Editing a minibinder against a bacterial peroxiredoxin

The binder covered a surface of a bacterial thioredoxin-dependent peroxiredoxin where a loop running into a helix lay beside a pair of strands, exposing methionine, tyrosine and several basic side chains. Nothing was assayed: all structures and effects on binding were computed.

Target sequence: MLNENQKCPDIQLDNQNGECVSFSDYLGKKIVLYIYPKDDTPGCTIEAQEFSALLEKFQEKNTHIFGLSKDSTKKHESFCKKYNLSVDLLSDPEGELIDALGAWQEKNMYGRKYMGIVRTTYLLNEEGKVEKIWEKVKAKGHAQEILDYIS

Starting binder, 90 residues: ESLIAFIIRQLREILEKHPGEKALKEILKKLEYLKKNGIPILKKELERLIKAAIEEAVKNGKFSADDYEKMDLIDEGIKKQDDDEINPNQ

Predicted complex (target, then binder):
């Protein structure tokens, strides 16, 4: 995990529209970056839907929302269309940013260890520095939890 | 896609790589039967059946990281259900 007030790495990634995103283009705004395991799964769909539903309220708080997973841009595009999602989804197929943010961790399935994404959310301030981190996030209700924090 | 349909899809993908896995086959057949016939199942019963099947399956330790992730996403999906009963076609 990064530390509070640490500058978030400016690793450029493509979104669901194939557009290259740089965090430096969002200086002057807050960023919510929520990291999730996989498109089109029950927990990840609920999380994306809840952020989409609150998007205008985040915009009123000068805050942009990014989802982040290892899914391809084409998978993100299909996911957004299927559920009519309005949030930006970033594709990190090599896991470079996900790993730099400490969300790629050892997990345990009944005694069997494997590497995977742990649901993690970063709030970046207007200077692109870490303001707060939520670790091991429960997807349902999380978007409202963040909105309450920044309100 | 309903939660039962999602679980069926994950189990089928795992079983494509592990066709001899009896515990997962048994739970898959049960869920397919519930879905075909529109039969609801209690959330706690589904949790119990899935847990037992996964625990038995992973004793061999031959699954890939991708397979373990599917198993974890199944567990997360069940735990997020609010209702005591799960309708296989909702």
């Amino acid at each position: 995990m990064l530390n509070e007030n640490q500058k978030c790495p400016d690793i450029q990634l493509d979104n669901q529209n194939g557009e290259c995103v740089s965090f430096s283009d969002y200086l002057g705004k807050k960023i919510v970056l929520y990291i999730y395991p996989k498109d089109d799964t029950p927990g990840c769909t609920i999380e994306a839907q809840e952020f989409s539903a609150l998007l205008e309220k985040f915009q009123e708080k000068n805050t942009h929302i990014f989802g982040l997973s290892k899914d391809s841009t084409k998978k993100h595009e299909s996911f957004c269309k299927k559920y009519n999602l309005s949030v930006d989804l970033l594709s990190d197929p090599e896991g470079e940013l996900i790993d730099a943010l400490g969300a790629w961790q050892e997990k345990n399935m009944y005694g069997r260890k494997y590497m995977g994404i742990v649901r993690t959310t970063y709030l970046l301030n207007e200077e692109g520095k870490v303001e707060k981190i939520w670790e091991k996030v429960k997807a349902k209700g999380h978007a409202q939890e963040i909105l309450d924090y920044i309100s | 896609e309903s939660l039962i349909a999602f679980i069926i899809r994950q189990l089928r993908e795992i079983l494509e790589k592990h066709p001899g896995e009896k515990a997962l086959k048994e739970i898959l057949k049960k869920l397919e039967y519930l879905k075909k016939n529109g039969i609801p199942i209690l959330k706690k019963e589904l949790e119990r059946l899935i847990k037992a099947a996964i625990e038995e399956a992973v004793k061999n330790g031959k699954f890939s990281a991708d397979d373990y992730e599917k198993m974890d996403l199944i567990d997360e999906g069940i735990k997020k259900q609010d209702d005591d009963e799960i309708n296989p076609n909702q």

Binder helix 3 lay against target M109, Y110 and R112, while helix 1 touched target T41 and P42. Helix 4 spanned both patches and, with the following loop, paired acidic side chains with target K107, R119 and K140. Each mutant was made from the best binder so far, called the template.

1. The first mutant combined E to P at position 69, D to K at 75 and E to P at 76. Next to the template, it was predicted to bind far worse. No reliable pose emerged. Binder E69 and E76 had formed salt bridges with target K107 and R119, and the prolines probably also disrupted helix 4.

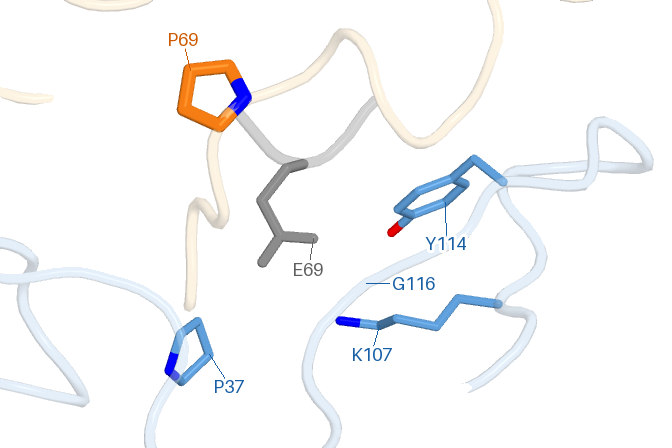
E to P at 69, overlaid on the earlier pose, with the old side chain gray, the new orange, and target P37, K107 and Y114 blue. Here and below, any dashes link polar atoms that lie close in one sampled model; the text follows the consensus of the predictions, so the two can differ.

2. Versus the template, E to Y at position 69 bound far worse in the model. It could not be placed with confidence. Losing the salt bridge to target K107, or having to accommodate a bulky ring, may have been responsible.

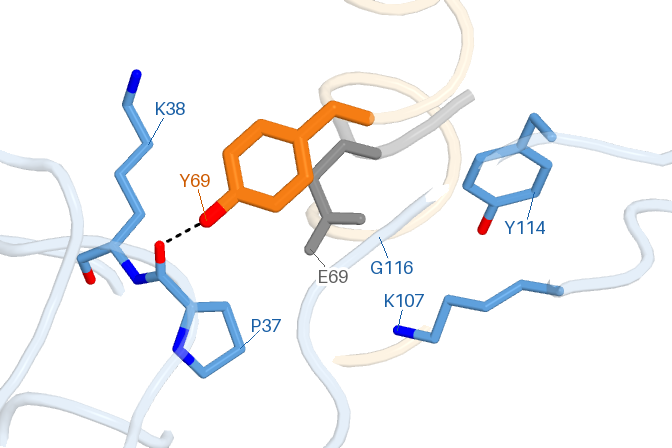
E to Y at 69, with target P37, K38, K107 and Y114.

3. The computed effect of I to Y at position 54, E to H at 76 and D to Y at 82 was strongly detrimental. The originals had rested on target M109 and Y110 (I54) and paired with target R119 (E76) and K140 (D82). With the pose uncertain, the damage could not be apportioned.

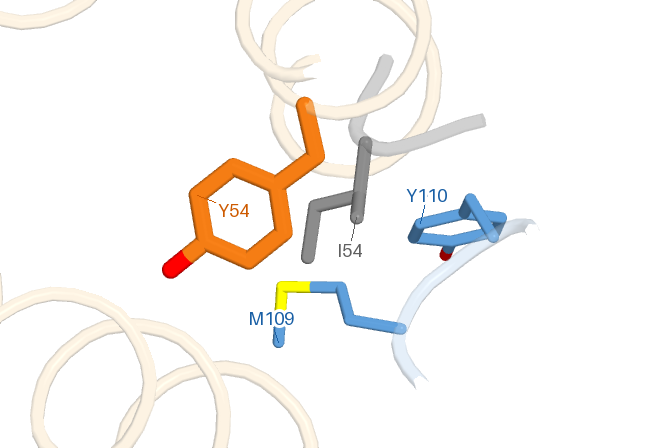
I to Y at 54, with target M109 and Y110.

4. Together, P to L at position 40, K to E at 62 and E to Y at 85 increased predicted affinity, and this mutant became the template. Of these loop residues, only E62 reached the target, grazing its R112. The charge reversal plausibly suited that arginine, but the contacts did not clearly explain the gain.

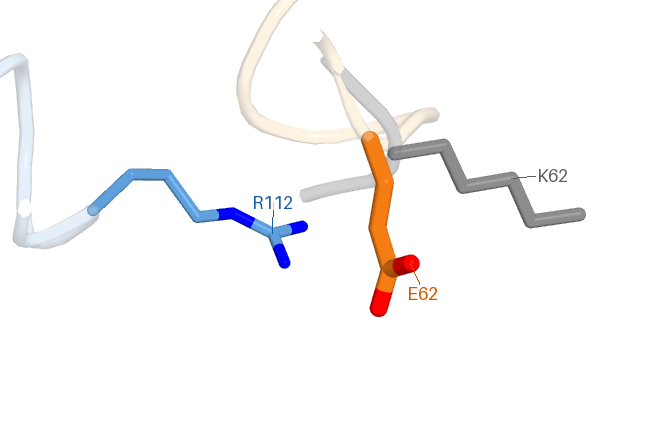
K to E at 62, with target R112.

5. With D to E at position 72 and L to D at 73, the modelled interaction suffered. E72 kept the bridge to target K107 and hydrogen-bonded to target Y114. D73 paired with target K38 but gave up the leucine's packing on target P37. That nonpolar cover may have been worth more than the new polar contacts.

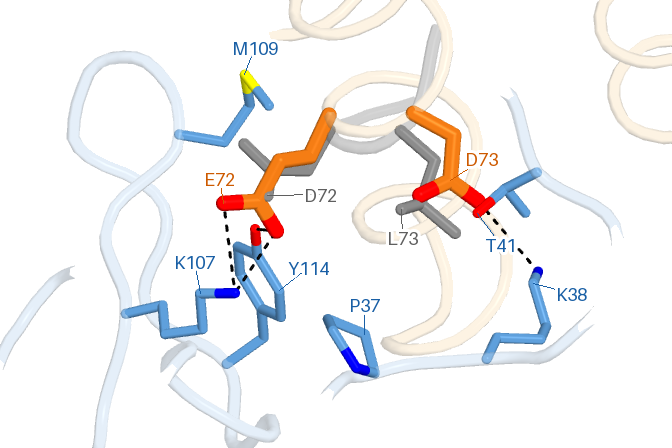
L to D at 73 and D to E at 72, with target P37, K38, K107 and Y114.

6. For Y to Q at position 68, the verdict was much poorer predicted binding. The binder's tyrosine had lain against target M109, R112 and Y114, whereas glutamine reached only Y114. Hydrogen bonds gained elsewhere did not compensate, suggesting that the broad ring mattered.

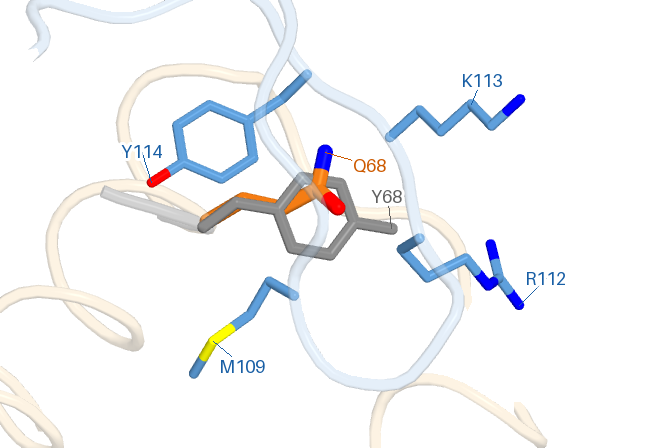
Y to Q at 68, with target M109, R112 and Y114.

7. Next to the template, E to V at position 69 was expected to bind worse. In this template E69 no longer bridged to target K107 and only brushed target P37, K38, Y114 and I117. Valine added packing on Y114, so the contacts left the loss unexplained; its poor helix propensity may have contributed.

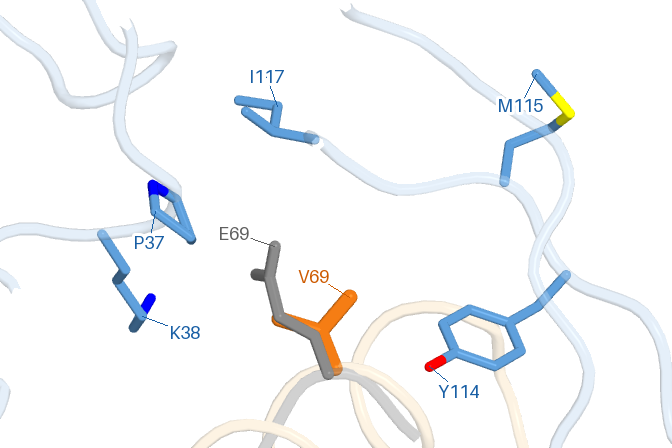
E to V at 69, with target P37, K38, Y114 and I117.

8. Versus the template, E to A at position 62 with E to Q at 69 gave weaker computed binding. A62 lost the light touch on target R112, while Q69 stayed marginal. Removing negative charge near a basic surface was a possible cause, though neither edit was isolated.

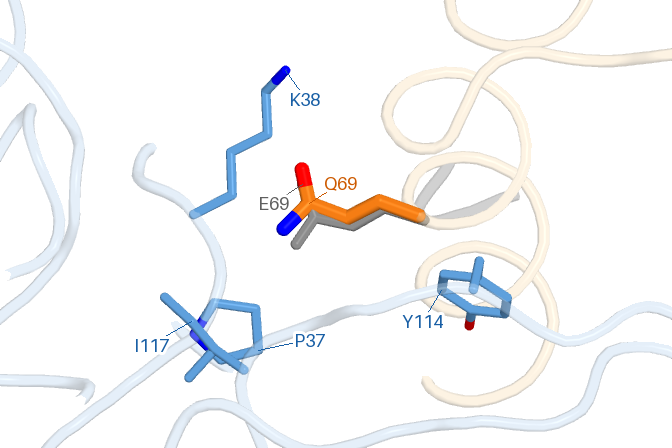
E to Q at 69, with target P37, K38 and Y114.

9. The effect of E to L at position 76 on predicted affinity was severely detrimental. The salt bridge to target R119 disappeared, leucine found no stable partner, and the binder adopted another pose. This single edit suggested that the charge pair anchored helix 4.

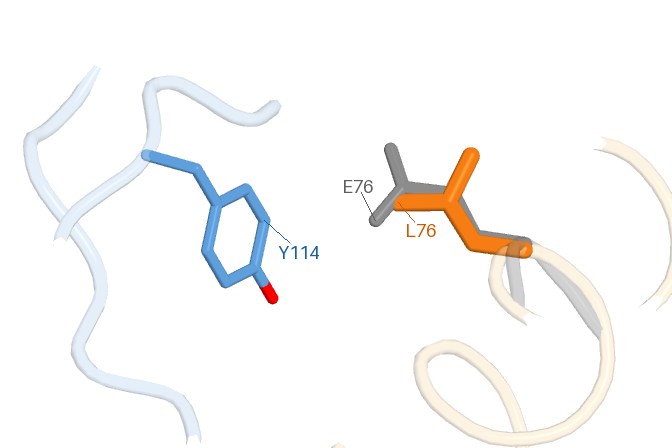
E to L at 76, with the old binder overlaid on the new pose and target Y114 drawn.

10. Combining M to V at position 71, D to Y at 72 and D to Y at 82 hardly altered modelled affinity, and the template stayed. The tyrosines replaced salt bridges to target K107 and K140 with packing on the same lysines, and V71 touched target Y110 as well as M109. New packing may have offset the lost charges.

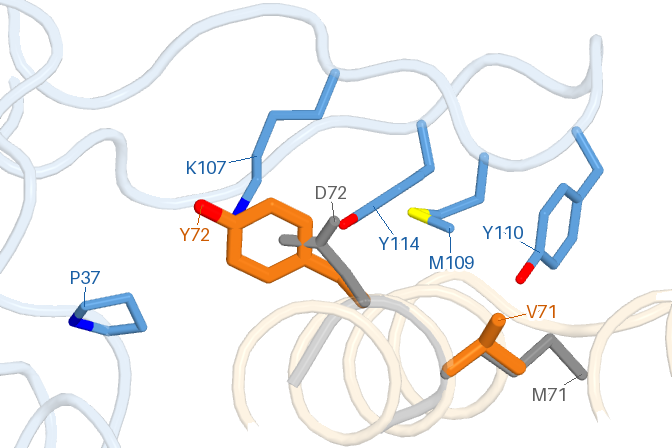
D to Y at 72 and M to V at 71, with target K107, M109 and Y110.

11. With E to T at position 1, R to K at 9 and E to R at 69, predicted binding was essentially unaffected, and the edits were not kept. Binder residue 1 left the like-charged target D40 for target Y110, residue 9 lost a hydrogen bond to the D40 backbone, and R69 had no lasting contact. Because the pose changed, this said little about arginine in the original arrangement.

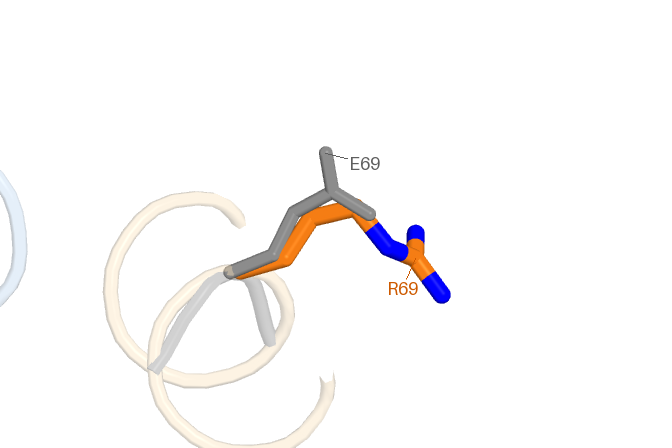
E to R at 69, with the old binder overlaid on the new pose and no target residue near enough to draw.

12. For F to K at position 6, V to S at 58 and E to I at 69, the result was much poorer computed binding. No dependable pose was found. Binder F6 had covered target T41 and P42, and V58 had leaned on target R112, so lost hydrophobic packing was plausible, although the edit at 69 could also have contributed.

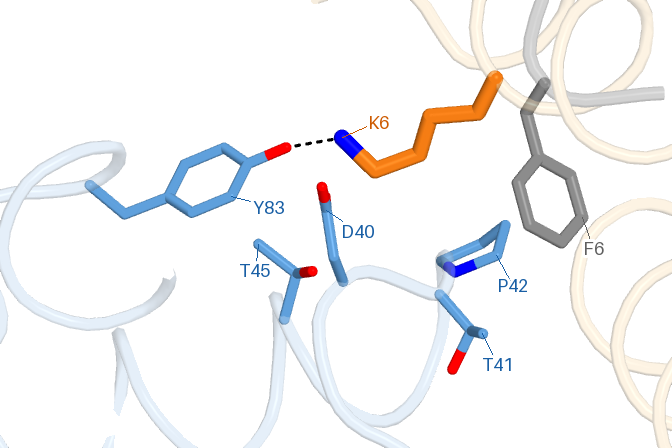
F to K at 6, with target D40, T41 and P42.

13. Next to the template, K to N at position 51 was predicted to bind about equally well, and was not retained. Packing on target Y110 gave way to a backbone hydrogen bond with that residue, apparently an even trade.

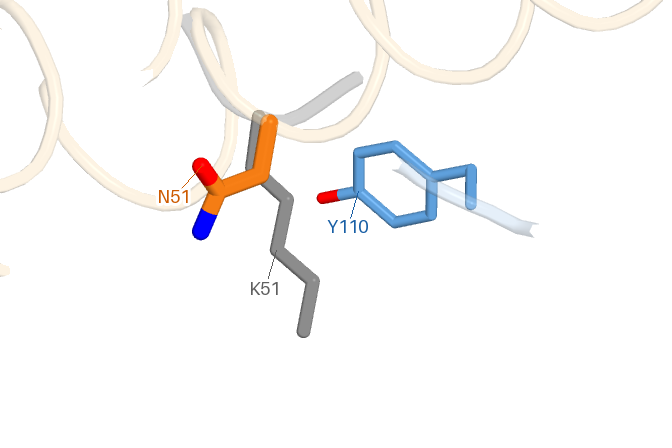
K to N at 51, with target Y110.

14. Versus the template, D to E at position 75 with K to S at 79 bound better in the model, and both were carried forward. Neither old residue had held a steady contact. The longer E75 now lay against target Y110 and hydrogen-bonded to it, while S79 remained free. Extra reach was a likely explanation, though the edits were not separated.

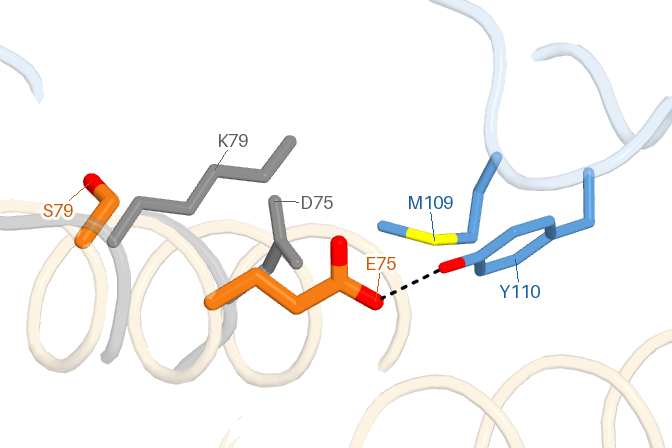
D to E at 75 and K to S at 79, with target M109 and Y110.

15. The expected effect of K to Y at position 51, G to W at 61 and E to V at 69 was detrimental. Y51 still skimmed target Y110, W61 kept a backbone hydrogen bond to target R112, and V69 again met target Y114. Elsewhere, binder E62 lost the bridge it had by then formed to R112, and E75 its packing on Y110, which may explain the decline.

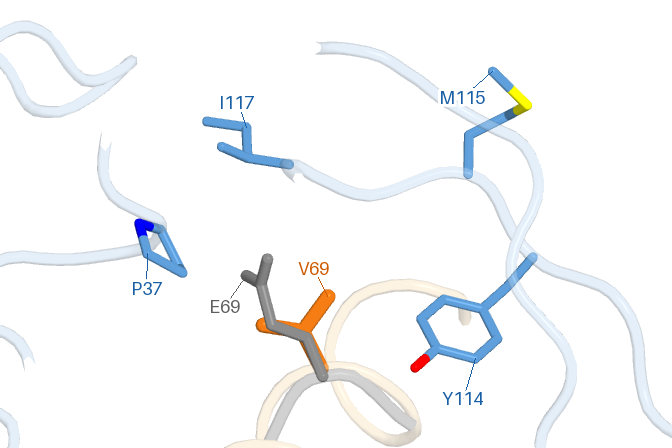
E to V at 69, with target P37, Y114 and I117.

16. Changing K to V at position 80 increased predicted affinity and gave a new template. Lysine had touched target G43; valine engaged both G43 and I46. Binder L3 and E76 also settled onto target P42 and G43, respectively. A compact nonpolar side chain seemed to fit this end of the target helix more closely.

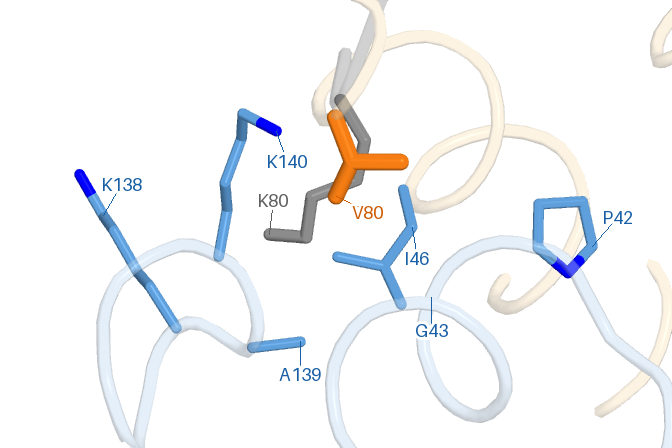
K to V at 80, with target P42, G43, I46 and K140.

17. With Y to F at position 68 and E to L at 75, modelled affinity was little affected, so the template stood. F68 preserved the packing on target M109, R112 and Y114, suggesting that the hydroxyl was dispensable. L75 exchanged the contacts with target Y110 for packing on M109.

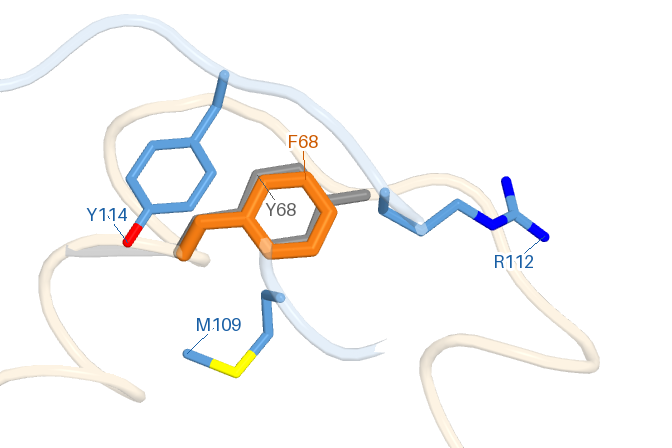
Y to F at 68, with target M109, R112 and Y114.

18. For A to Y at position 65 with G to Y at 77, the prediction was much poorer binding. Where the small residues had made only glancing contact, Y65 pressed on target W104, Y114 and M115, and Y77 on target P42. However, binder L3, F6 and D72 lost packing on target P42, T41 and M109, respectively, as if the rings had wedged the surfaces apart.

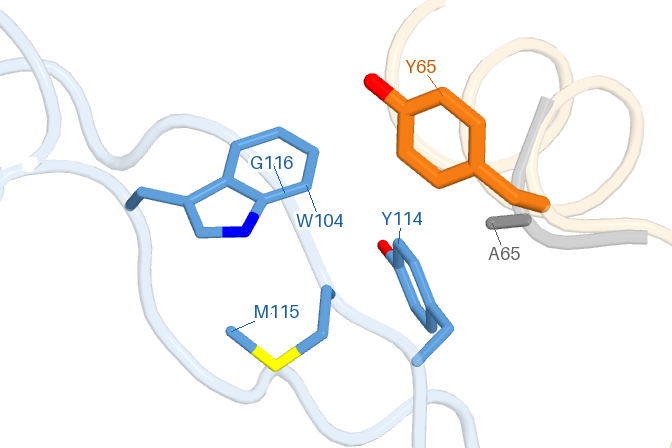
A to Y at 65, with target W104, Y114 and M115.

The best design was mutant 16, carrying L40, E62, E75, S79, V80 and Y85. It was predicted to bind far better than the start, with a confidently modelled interface.

Final sequence: ESLIAFIIRQLREILEKHPGEKALKEILKKLEYLKKNGILILKKELERLIKAAIEEAVKNGEFSADDYEKMDLIEEGISVQDDDYINPNQ

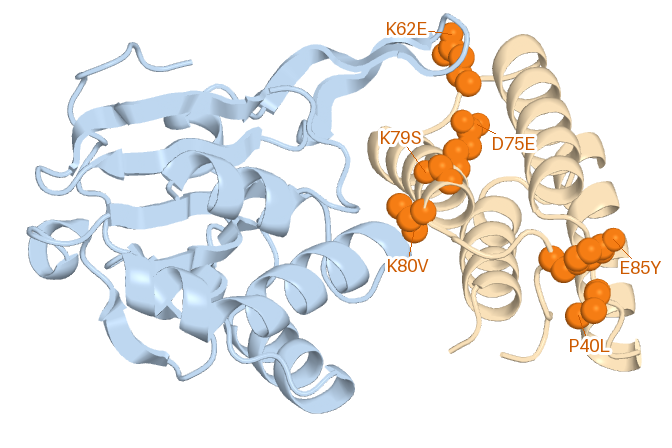
The final complex, with the target pale blue, the binder pale orange and side chains differing from the start as orange spheres.

The predictions favored a binder whose helix 4 combined nonpolar packing with well-placed acids. Single edits supported an aromatic ring at 68 against target M109, R112 and Y114, glutamate at 76 for target R119, and a compact hydrophobe at 80 against target G43 and I46. Combined edits pointed less firmly to leucine at 73, a side chain at 75 long enough to reach target Y110 or M109, an acid at 62 near target R112, and nonpolar residues at 6 and 58. Binder positions 72 and 82 could meet their target lysines with either aspartate or, in one combination, tyrosine. The models disfavored prolines in helix 4, bulky rings at 65 and 77 together, and most replacements of binder E69.